Mutating an antibody Fv against Rap guanine nucleotide exchange factor 2

The starting design is an antibody Fv that sits against a largely helical surface on the N-terminal Ras-GEF domain of human Rap guanine nucleotide exchange factor 2. All structures and binding effects described here are computed predictions, not experimental findings.

Target sequence: KGHIVIKGTSERLTMHLVEEHSVVDPTFIEDFLLTYRTFLSSPMEVGKKLLEWFNDPSLRDKVTRVVLLWVNNHFNDFEGDPAMTRFLEEFENNLEREKMGGHLRLLNIACAAK

Starting design: VH: QVQLVQSGAEVKKPGASVKVSCKASGYTFTKNHIHWVRQAPGQGLEWMGRILPYDGYTKYAPRLQDRVTMTRDTSTSTVYMELSSLRSEDTAVYYCARQKNFHEIDYWGQGTTVTVSS VL: DVVMTQSPLSLPVTLGQPASISCKSSQSSLNPDVRYLIHWFQQRPGQSPRRLIYKGSNRASGVPDRFSGSGSGTDFTLKISRVEAEDVGVYYCMQGTMSQWTFGQGTRLEIK

A model of the two together, with the target as the first chain:
């Protein structure tokens, strides 16, 4: 098959979100977002890592892309969960702090479209 | 049904503080932001800030951030807005309003008139 | 910061005639359509604002079908197909997110 994801520990699979993706695994982010609930206990486990990784400038763009895909394609993880509402607010604050106005607008529009 | 019931009218002198309450009912209080909006006589609506009752997380309008404080009491399902160092320009009707989900306003409180006069 | 600009600011209308209110967001035209962030409120004399139109074009519960919202990009319009006496009041557009709201200046609708 054209998609190879080596099952590993929940920590290892989560770390792969921010690693360079090869031609062999170009869809890993979406596959992770579809399946992580089978090996992580809550969306906030993913959210905490994304917030931590945002502080690393080398990971920031990738982290932001993950959050936008998460909201756009898996909004049920956020709806009705105040912890995840708080996550999105913190992420918005981070985008504002780093003067990432374009990404901030995309995030707001993605949330509002739902 | 969802209701937001605010505290009564206040008359204050310049330099004082005012604390307006907004009691929520008819939904899970911790899940939705509550925003505060004020309206000076004959003027439009001015956003003051918001609070998420889940953990008390706030964001304030930059023009007001050094004078406004928003808090909540989850045991009474009540949010509070306190404005300090009052000026005559702060004379307004103060509204609380509920944010539905991530983007909509769906309910407004009845308003609280605050008059600042010397 | 986003600025919402309404026009006209004062709108005298003859009973039974249509009315149209424009609302423009200062967001760049190079950005995605902000339609889902745009909401309209009606404030009758002496009352709290009430939700009229949300997400650009959806009527709130209890709002007559003579009210409609439209637009895309950064330009939005509220229309009243046939103005009635009860429509007197101030109309506000708003661009909102989970963390921040920005109101237009308001349009005062009056019967002439």
């Amino acid at each position: 098959k054209g998609h190879i994801v080596i099952k590993g520990t929940s920590e290892r699979l989560t770390m792969h979100l921010v690693e360079e993706h090869s031609v062999v695994d170009p869809t890993f982010i979406e596959d992770f977002l579809l399946t992580y609930r089978t090996f992580l206990s809550s969306p906030m486990e993913v959210g905490k890592k994304l917030l931590e990784w945002f502080n690393d400038p080398s990971l920031r763009d990738k982290v932001t892309r993950v959050v936008l895909l998460w909201v756009n394609n898996h909004f049920n993880d956020f709806e009705g969960d105040p912890a995840m509402t708080r996550f999105l607010e913190e992420f918005e604050n981070n985008l504002e702090r780093e003067k990432m106005g374009g990404h901030l607008r995309l995030l707001n529009i993605a949330c509002a479209a739902k | 049904q969802v209701q937001l019931v605010q505290s009564g009218a206040e008359v204050k002198k310049p330099g004082a503080s005012v604390k307006v309450s907004c009691k929520a009912s008819g939904y899970t209080f911790t899940k939705n932001h509550i925003h505060w909006v004020r309206q000076a006589p004959g003027q439009g609506l001015e956003w003051m800030g918001r609070i998420l009752p889940y953990d008390g997380y706030t964001k304030y309008a930059p023009r007001l951030q050094d004078r406004v404080t928003m808090t909540r009491d989850t045991s009474t399902s009540t949010v509070y807005m306190e404005l300090s160092s009052l000026r005559s320009e702060d004379t307004a009707v103060y509204y609380c309003a509920r944010q539905k989900n991530f983007h909509e306003i769906d309910y407004w409180g009845q308003g609280t008139t605050v008059t600042v006069s010397s | 910061d986003v600025v919402m600009t309404q026009s006209p600011l004062s709108l005298p209308v003859t009973l039974g005639q249509p009315a149209s209110i424009s609302c423009k967001s200062s967001q760049s035209s190079l950005n995605p359509d902000v339609r889902y962030l745009i909401h309209w409120f009606q404030q009758r004399p002496g009352q709290s604002p009430r939700r009229l139109i949300y997400k650009g074009s959806n009527r709130a519960s209890g709002v007559p079908d003579r009210f409609s919202g439209s637009g895309s990009g950064t330009d939005f319009t509220l229309k009243i197909s046939r103005v009635e006496a009860e429509d007197v009041g101030v109309y506000y557009c708003m661009q909102g997110t989970m963390s921040q709201w920005t109101f237009g200046q308001g349009t005062r609708l009056e019967i002439k």

Numbering is sequential along each chain. Antibody residues are marked VH or VL, and unmarked residues belong to the target.

CDR-H2 lies along the target from Pro82 to Glu96, forming salt bridges with Arg86, Glu89 and Glu96. CDR-H3 rests against a hydrophobic patch, while CDR-L1 covers Arg105 to Ala113. Each step mutates the parent, meaning the best design so far, and only improvements are carried forward.

Step 1 changes VL Pro32 to Met in CDR-L1, where the proline rests against Ile109. Relative to the parent, predicted binding persists unchanged. Methionine reaches Arg105 as well as Ile109, but the added contact brings no evident benefit.

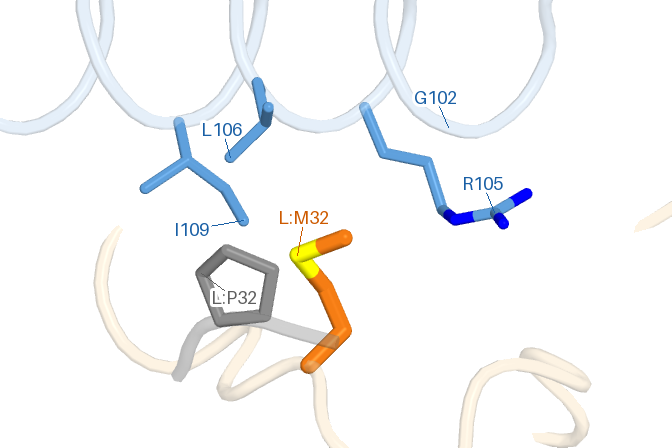
VL Pro32 to Met, with the old side chain gray, the new one orange, and target residues including Arg105 and Ile109 blue. Here and below, any dashes link polar atoms that lie close in one sampled model; the text goes by what most predictions agree on, which may be fewer bonds.

Step 2 combines VL Ser29 to Asp, VL Pro32 to Glu and VL Tyr36 to Phe. The serine has no stable contact, the proline touches Ile109, and the tyrosine covers Ala112 and Ala113. The combination seems inconsequential for predicted binding. Glutamate forms a salt bridge with Arg105, which aspartate only grazes. Phenylalanine still covers both alanines, suggesting that the tyrosine hydroxyl is dispensable.

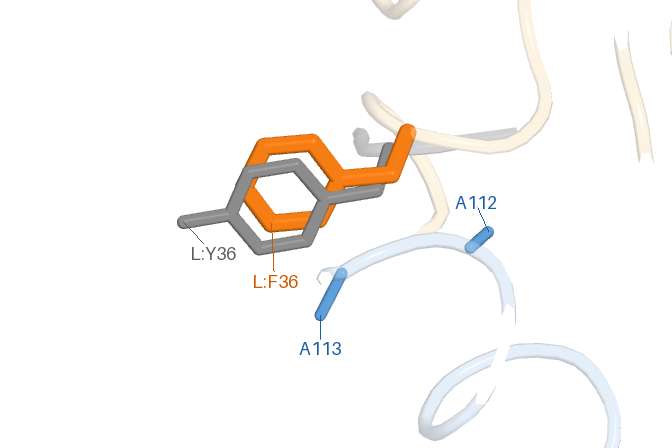
VL Tyr36 to Phe beside target Ala112 and Ala113.

Step 3 changes VH Lys31 to Leu, VL Leu37 to Met and VL Lys55 to Trp. The old residues respectively touch Pro82, touch Asn108 and hydrogen-bond to the Lys114 backbone. In this binder, the set reduces predicted binding. The new leucine lies along Gly80 to Pro82, methionine meets Leu104 and tryptophan meets Ala112. The pose shifts, breaking CDR-H2 bonds to Asn93 and Glu96. That may explain the loss, though no single mutation can be blamed.

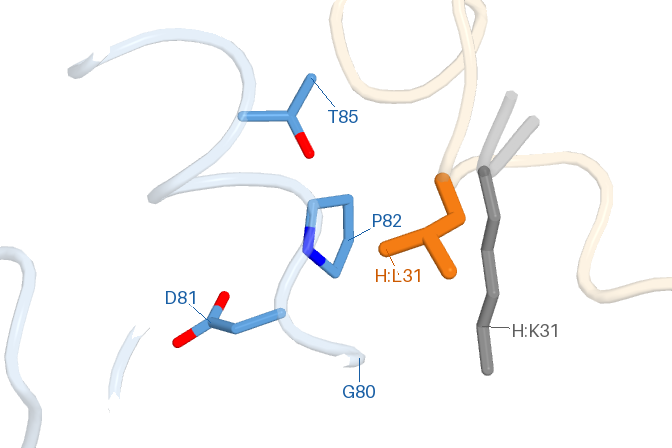
VH Lys31 to Leu with target Gly80, Asp81, Pro82 and Thr85.

Step 4 changes VL Met98 to Asp in CDR-L3, where methionine lies against Leu88, Glu89 and Glu92. In summary, the prediction is a neutral change. Aspartate touches only Glu92, bringing two negative charges together. New hydrogen bonds elsewhere may offset the repulsion.

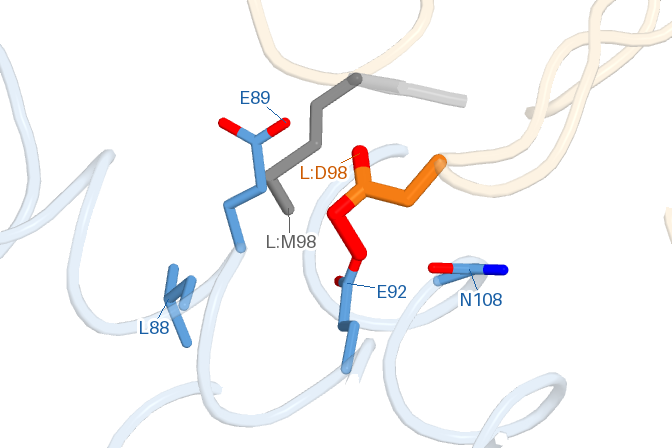
VL Met98 to Asp near target Leu88, Glu89 and Glu92, with the old binder overlaid on the new pose.

Step 5 combines VH Tyr54 to Trp, VH Phe102 to Gln and VL Thr97 to Tyr. The original tyrosine covers Pro82 and Ala83, the threonine touches Asn108, and the CDR-H3 phenylalanine nestles among Phe75, Phe78, Thr85, Leu88 and Cys111. Relative to the parent, computed binding deteriorates. Tryptophan adds contact with Arg86 and the new tyrosine with Leu104 and Arg105, but glutamine retains only Cys111. Lost hydrophobic packing is a plausible cause, although this step does not isolate it.

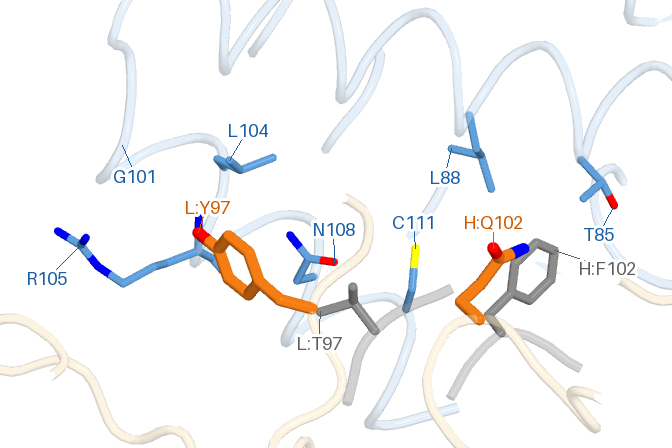
VH Phe102 to Gln and VL Thr97 to Tyr with target Leu88, Leu104, Arg105, Asn108 and Cys111.

Step 6 changes VH His103 to Phe, VL Asn31 to His and VL Pro32 to Glu. In the parent, the histidine touches Cys111 and bonds to the Ala112 backbone, the asparagine bonds to Arg105, and the proline touches Ile109. These mutations appear to make little difference to modelled binding. Phenylalanine contacts Asn108, Cys111 and Ala112. The new histidine loses hold of Arg105, but glutamate forms a salt bridge there, perhaps compensating.

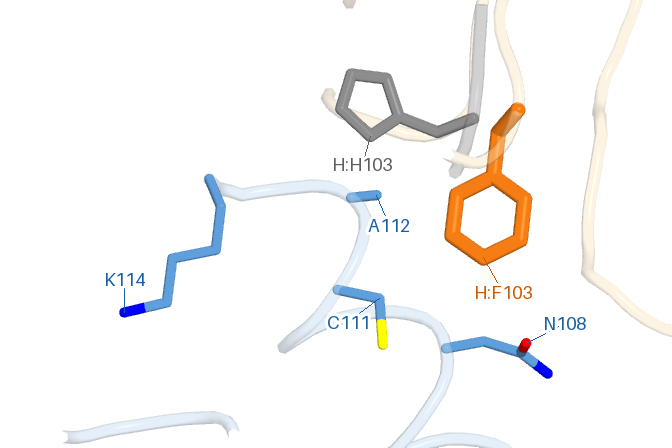
VH His103 to Phe with target Asn108, Cys111 and Ala112.

Step 7 changes VH His103 to Trp, again replacing the ring beside Cys111 and Ala112. This slightly reduces predicted binding. Tryptophan keeps both neighbors and moves the backbone hydrogen bond from Ala112 to Asn108. Since phenylalanine is tolerated in step 6, the larger indole may be a little too bulky.

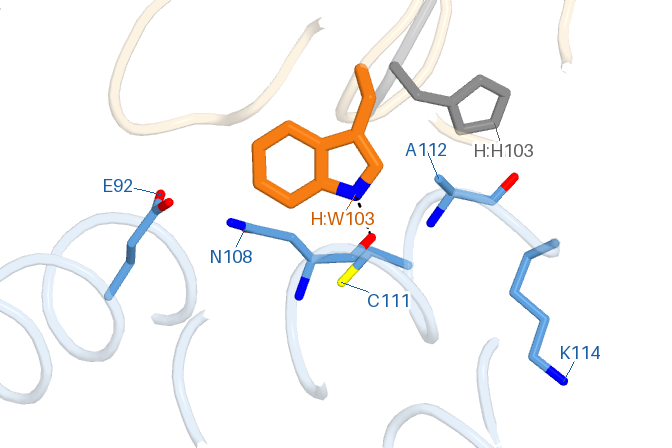
VH His103 to Trp with target Asn108, Cys111 and Ala112.

Step 8 changes VH Phe102 to Ser, at the patch containing Phe75, Phe78 and Leu88. The predicted result is a setback. Serine only brushes Phe75 and Cys111. A small polar side chain probably cannot bury this nonpolar surface, which agrees with the glutamine in step 5.

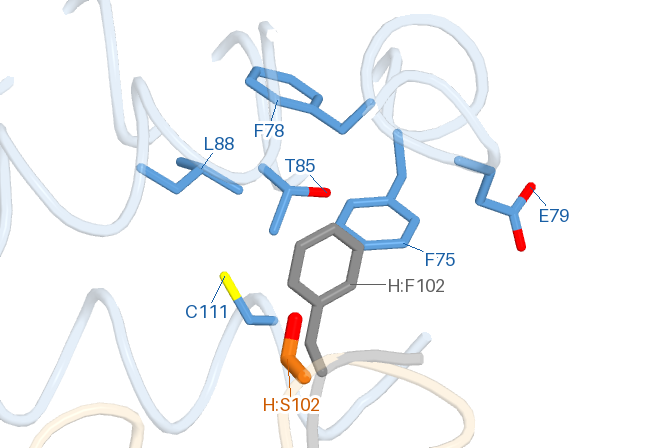
VH Phe102 to Ser with target Phe75, Phe78, Thr85, Leu88 and Cys111.

Step 9 changes VH Tyr57 to Glu in CDR-H2. The tyrosine lies across Arg86 and Glu89 and hydrogen-bonds to Asn93. Relative to the parent, predicted binding deteriorates sharply. The variant cannot be placed reliably on the target, so its contacts are unknown. Removing the ring while bringing negative charge near Glu89 and Glu90 is a possible explanation.

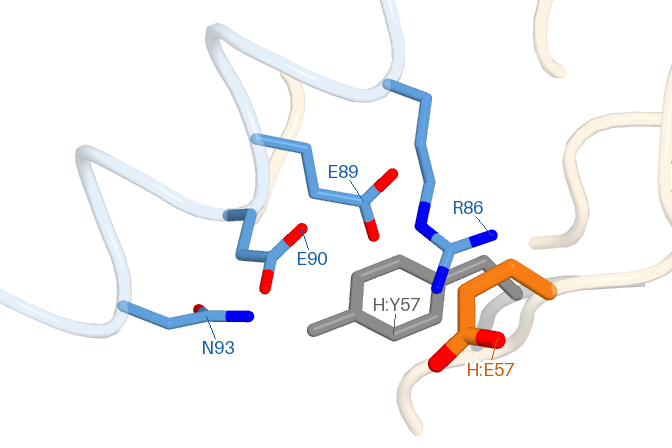
VH Tyr57 to Glu with target Arg86, Glu89, Glu90 and Asn93.

Step 10 changes VL Leu37 to His in CDR-L1, where leucine leans on Asn108. The mutation seems unfavorable to computed binding. Histidine still touches Asn108, so the local contacts do not explain the loss. Leucine's branched, nonpolar shape may simply fit better.

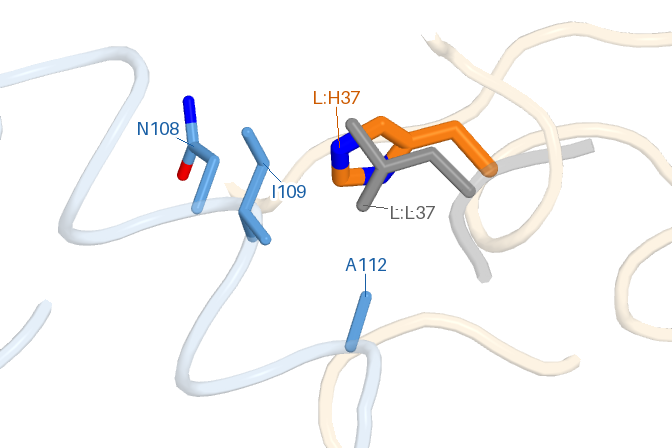
VL Leu37 to His with target Asn108, Ile109 and Ala112.

Step 11 combines VH Lys31 to Asn, VL Ser29 to Asp and VL Asp33 to Tyr. The lysine touches Pro82, the serine has no regular partner, and the old aspartate skims Ile109. Together the mutations boost predicted binding, and this variant becomes the parent. VL Asp29 forms a salt bridge with Arg105, while the other two new residues make only faint contact. Charge pairing may help, but the same aspartate belongs to the neutral set in step 2, so the credit stays with the combination.

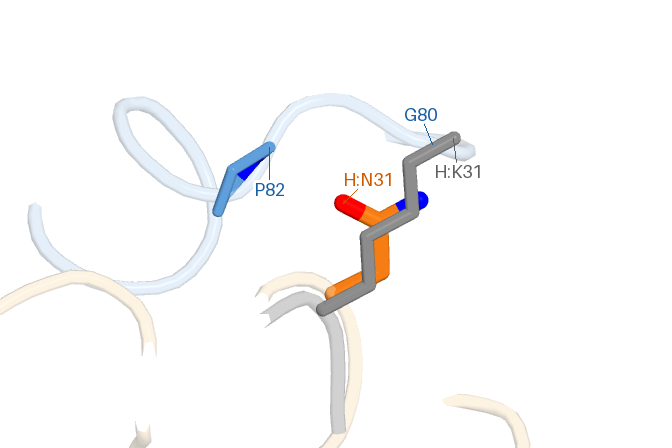
VH Lys31 to Asn beside target Gly80 and Pro82.

Step 12 changes VL Tyr36 to Leu, replacing the ring over Ala112 and Ala113. The computed verdict is a neutral change. Leucine covers the same alanines, whose small methyl groups apparently do not require an aromatic partner.

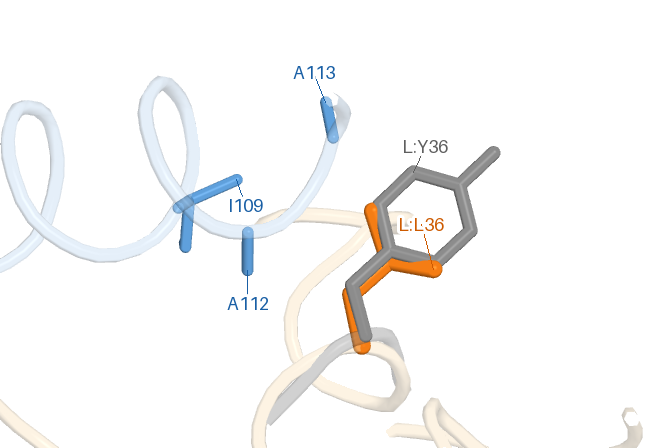
VL Tyr36 to Leu with target Ile109, Ala112 and Ala113.

Step 13 changes VH Asn101 to Ile, at a CDR-H3 position with no lasting target contact. Against the parent, predicted binding holds steady. Isoleucine reaches Phe75, but VH Phe102 loses contact with Phe75, Thr85 and Leu88. Packing gained at one position seems to be paid for by its neighbor.

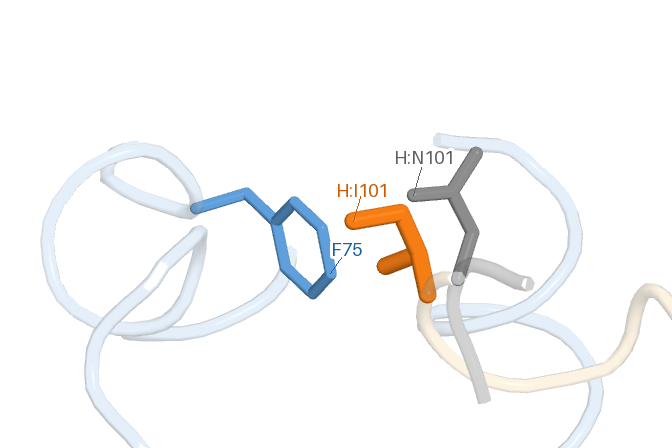
VH Asn101 to Ile beside target Phe75.

Step 14 changes VL Ser99 to Arg in CDR-L3, where serine hydrogen-bonds to Glu92. This seems inconsequential for modelled binding. Arginine touches Glu92 and Leu104, bonds to Asn93 and forms a salt bridge with Glu96. VH Lys59 loses its own bridge to Glu96, so one charge pair probably just replaces another.

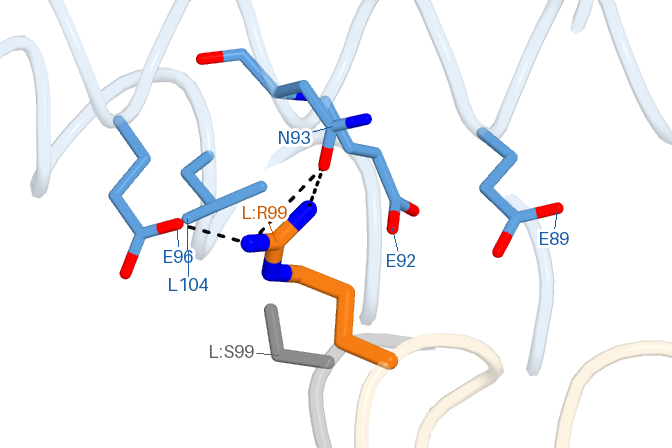
VL Ser99 to Arg with target Glu92, Asn93, Glu96 and Leu104.

Step 15 changes VH His33 to Leu in CDR-H1, where histidine hydrogen-bonds to Glu89. In this binder, the mutation boosts predicted binding and is carried forward. Leucine itself scarcely contacts Glu89, but VH Leu52 now meets Glu89, VH Tyr57 meets Glu90 and VH Phe102 meets Phe78. The surrounding residues may settle more closely, outweighing the lost hydrogen bond.

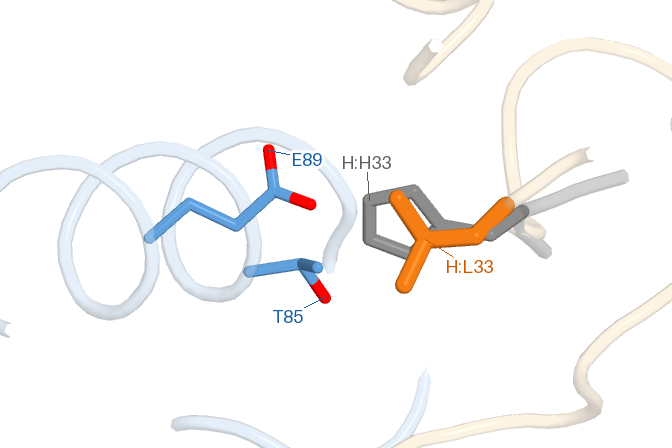
VH His33 to Leu with target Thr85 and Glu89.

Step 16 repeats VL Tyr36 to Leu in the new parent, whose tyrosine still covers Ala112 and Ala113. The prediction is again a neutral change. Leucine keeps both contacts, supporting the idea that several hydrophobic shapes serve here.

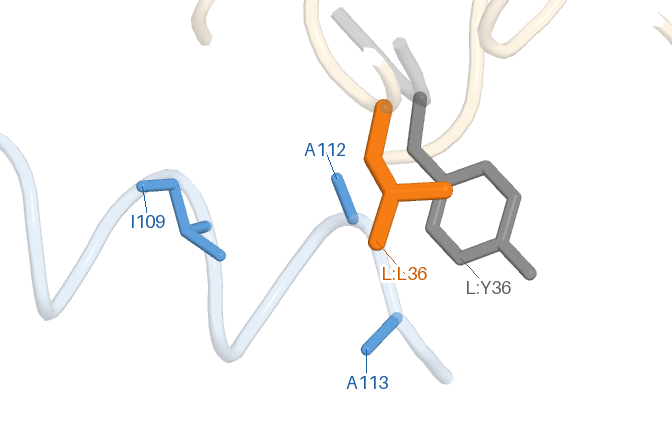
VL Tyr36 to Leu beside target Ile109, Ala112 and Ala113.

Step 17 changes VL Gln100 to Pro in CDR-L3, where glutamine makes no consistent contact with the target. Relative to the parent, predicted binding improves slightly, and the mutation is kept. Proline makes no consistent contact either, but VH Arg50 gains a salt bridge with Glu92 and VH Lys59 a hydrogen bond to Asn93, while VL loses hydrogen bonds to Arg105. Proline may act indirectly by restricting the loop's shape.

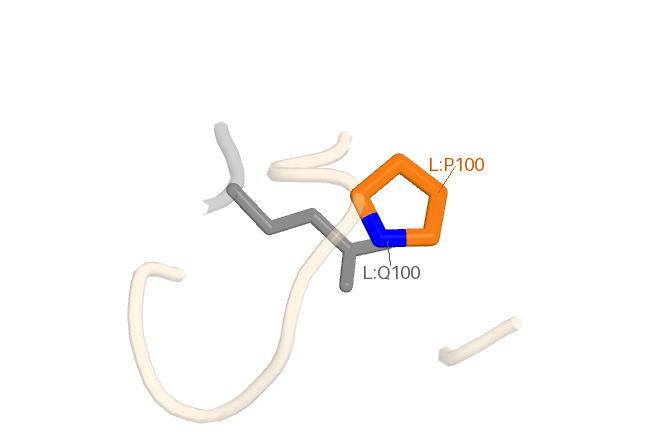
Close-up of VL Gln100 to Pro, with no target residue near enough to be drawn.

Step 18 changes VH Asn31 to Gln in CDR-H1, where asparagine now rests on Pro82. The mutation appears to leave computed binding about the same. The longer amide keeps that contact and bonds to the Gly80 backbone, a gain perhaps offset by the cost of shedding water.

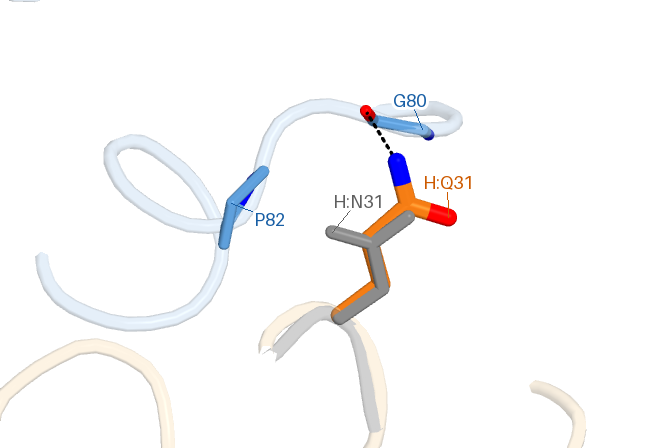
VH Asn31 to Gln with target Gly80 and Pro82.

The best design overall comes from step 17 and is predicted to bind far better than the start, with a confidently modelled interface. It carries VH Lys31 to Asn, VH His33 to Leu, VL Ser29 to Asp, VL Asp33 to Tyr and VL Gln100 to Pro.

Final design: VH: QVQLVQSGAEVKKPGASVKVSCKASGYTFTNNLIHWVRQAPGQGLEWMGRILPYDGYTKYAPRLQDRVTMTRDTSTSTVYMELSSLRSEDTAVYYCARQKNFHEIDYWGQGTTVTVSS VL: DVVMTQSPLSLPVTLGQPASISCKSSQSDLNPYVRYLIHWFQQRPGQSPRRLIYKGSNRASGVPDRFSGSGSGTDFTLKISRVEAEDVGVYYCMQGTMSPWTFGQGTRLEIK

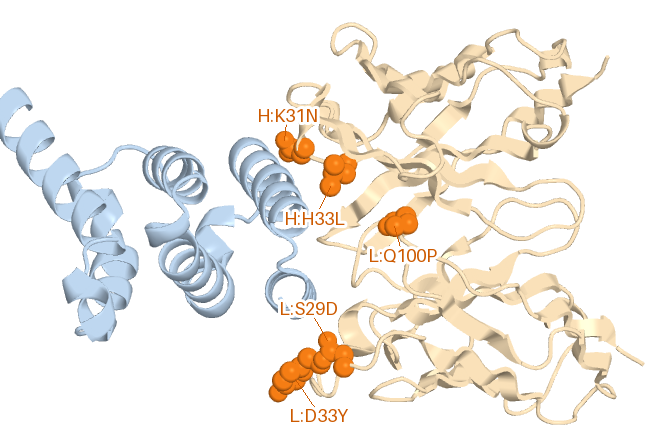
The whole final complex, with the target pale blue, the binder pale orange and side chains that differ from the start as orange spheres.

Against this target, the predictions favor two aromatic anchors: VH Phe102 on the patch formed by Phe75, Leu88 and Cys111, and VH Tyr57 across Arg86, Glu89 and Glu90 with a hydrogen bond to Asn93. They also favor leucine at VH 33 and VL 37 and, slightly, proline at VL 100. Around these, the best model matches charges, pairing VH Arg50 with Glu89 and Glu92, VH Asp55 with Arg86, VH Lys59 with Glu96 and VL Asp29 with Arg105. VL 36 accepts either an aromatic ring or leucine.

The predictions argue against polar replacements at VH 102, glutamate at VH 57, histidine at VL 37 and, more mildly, tryptophan at VH 103. They give little reward to a new contact that merely takes a target residue away from another part of the binder.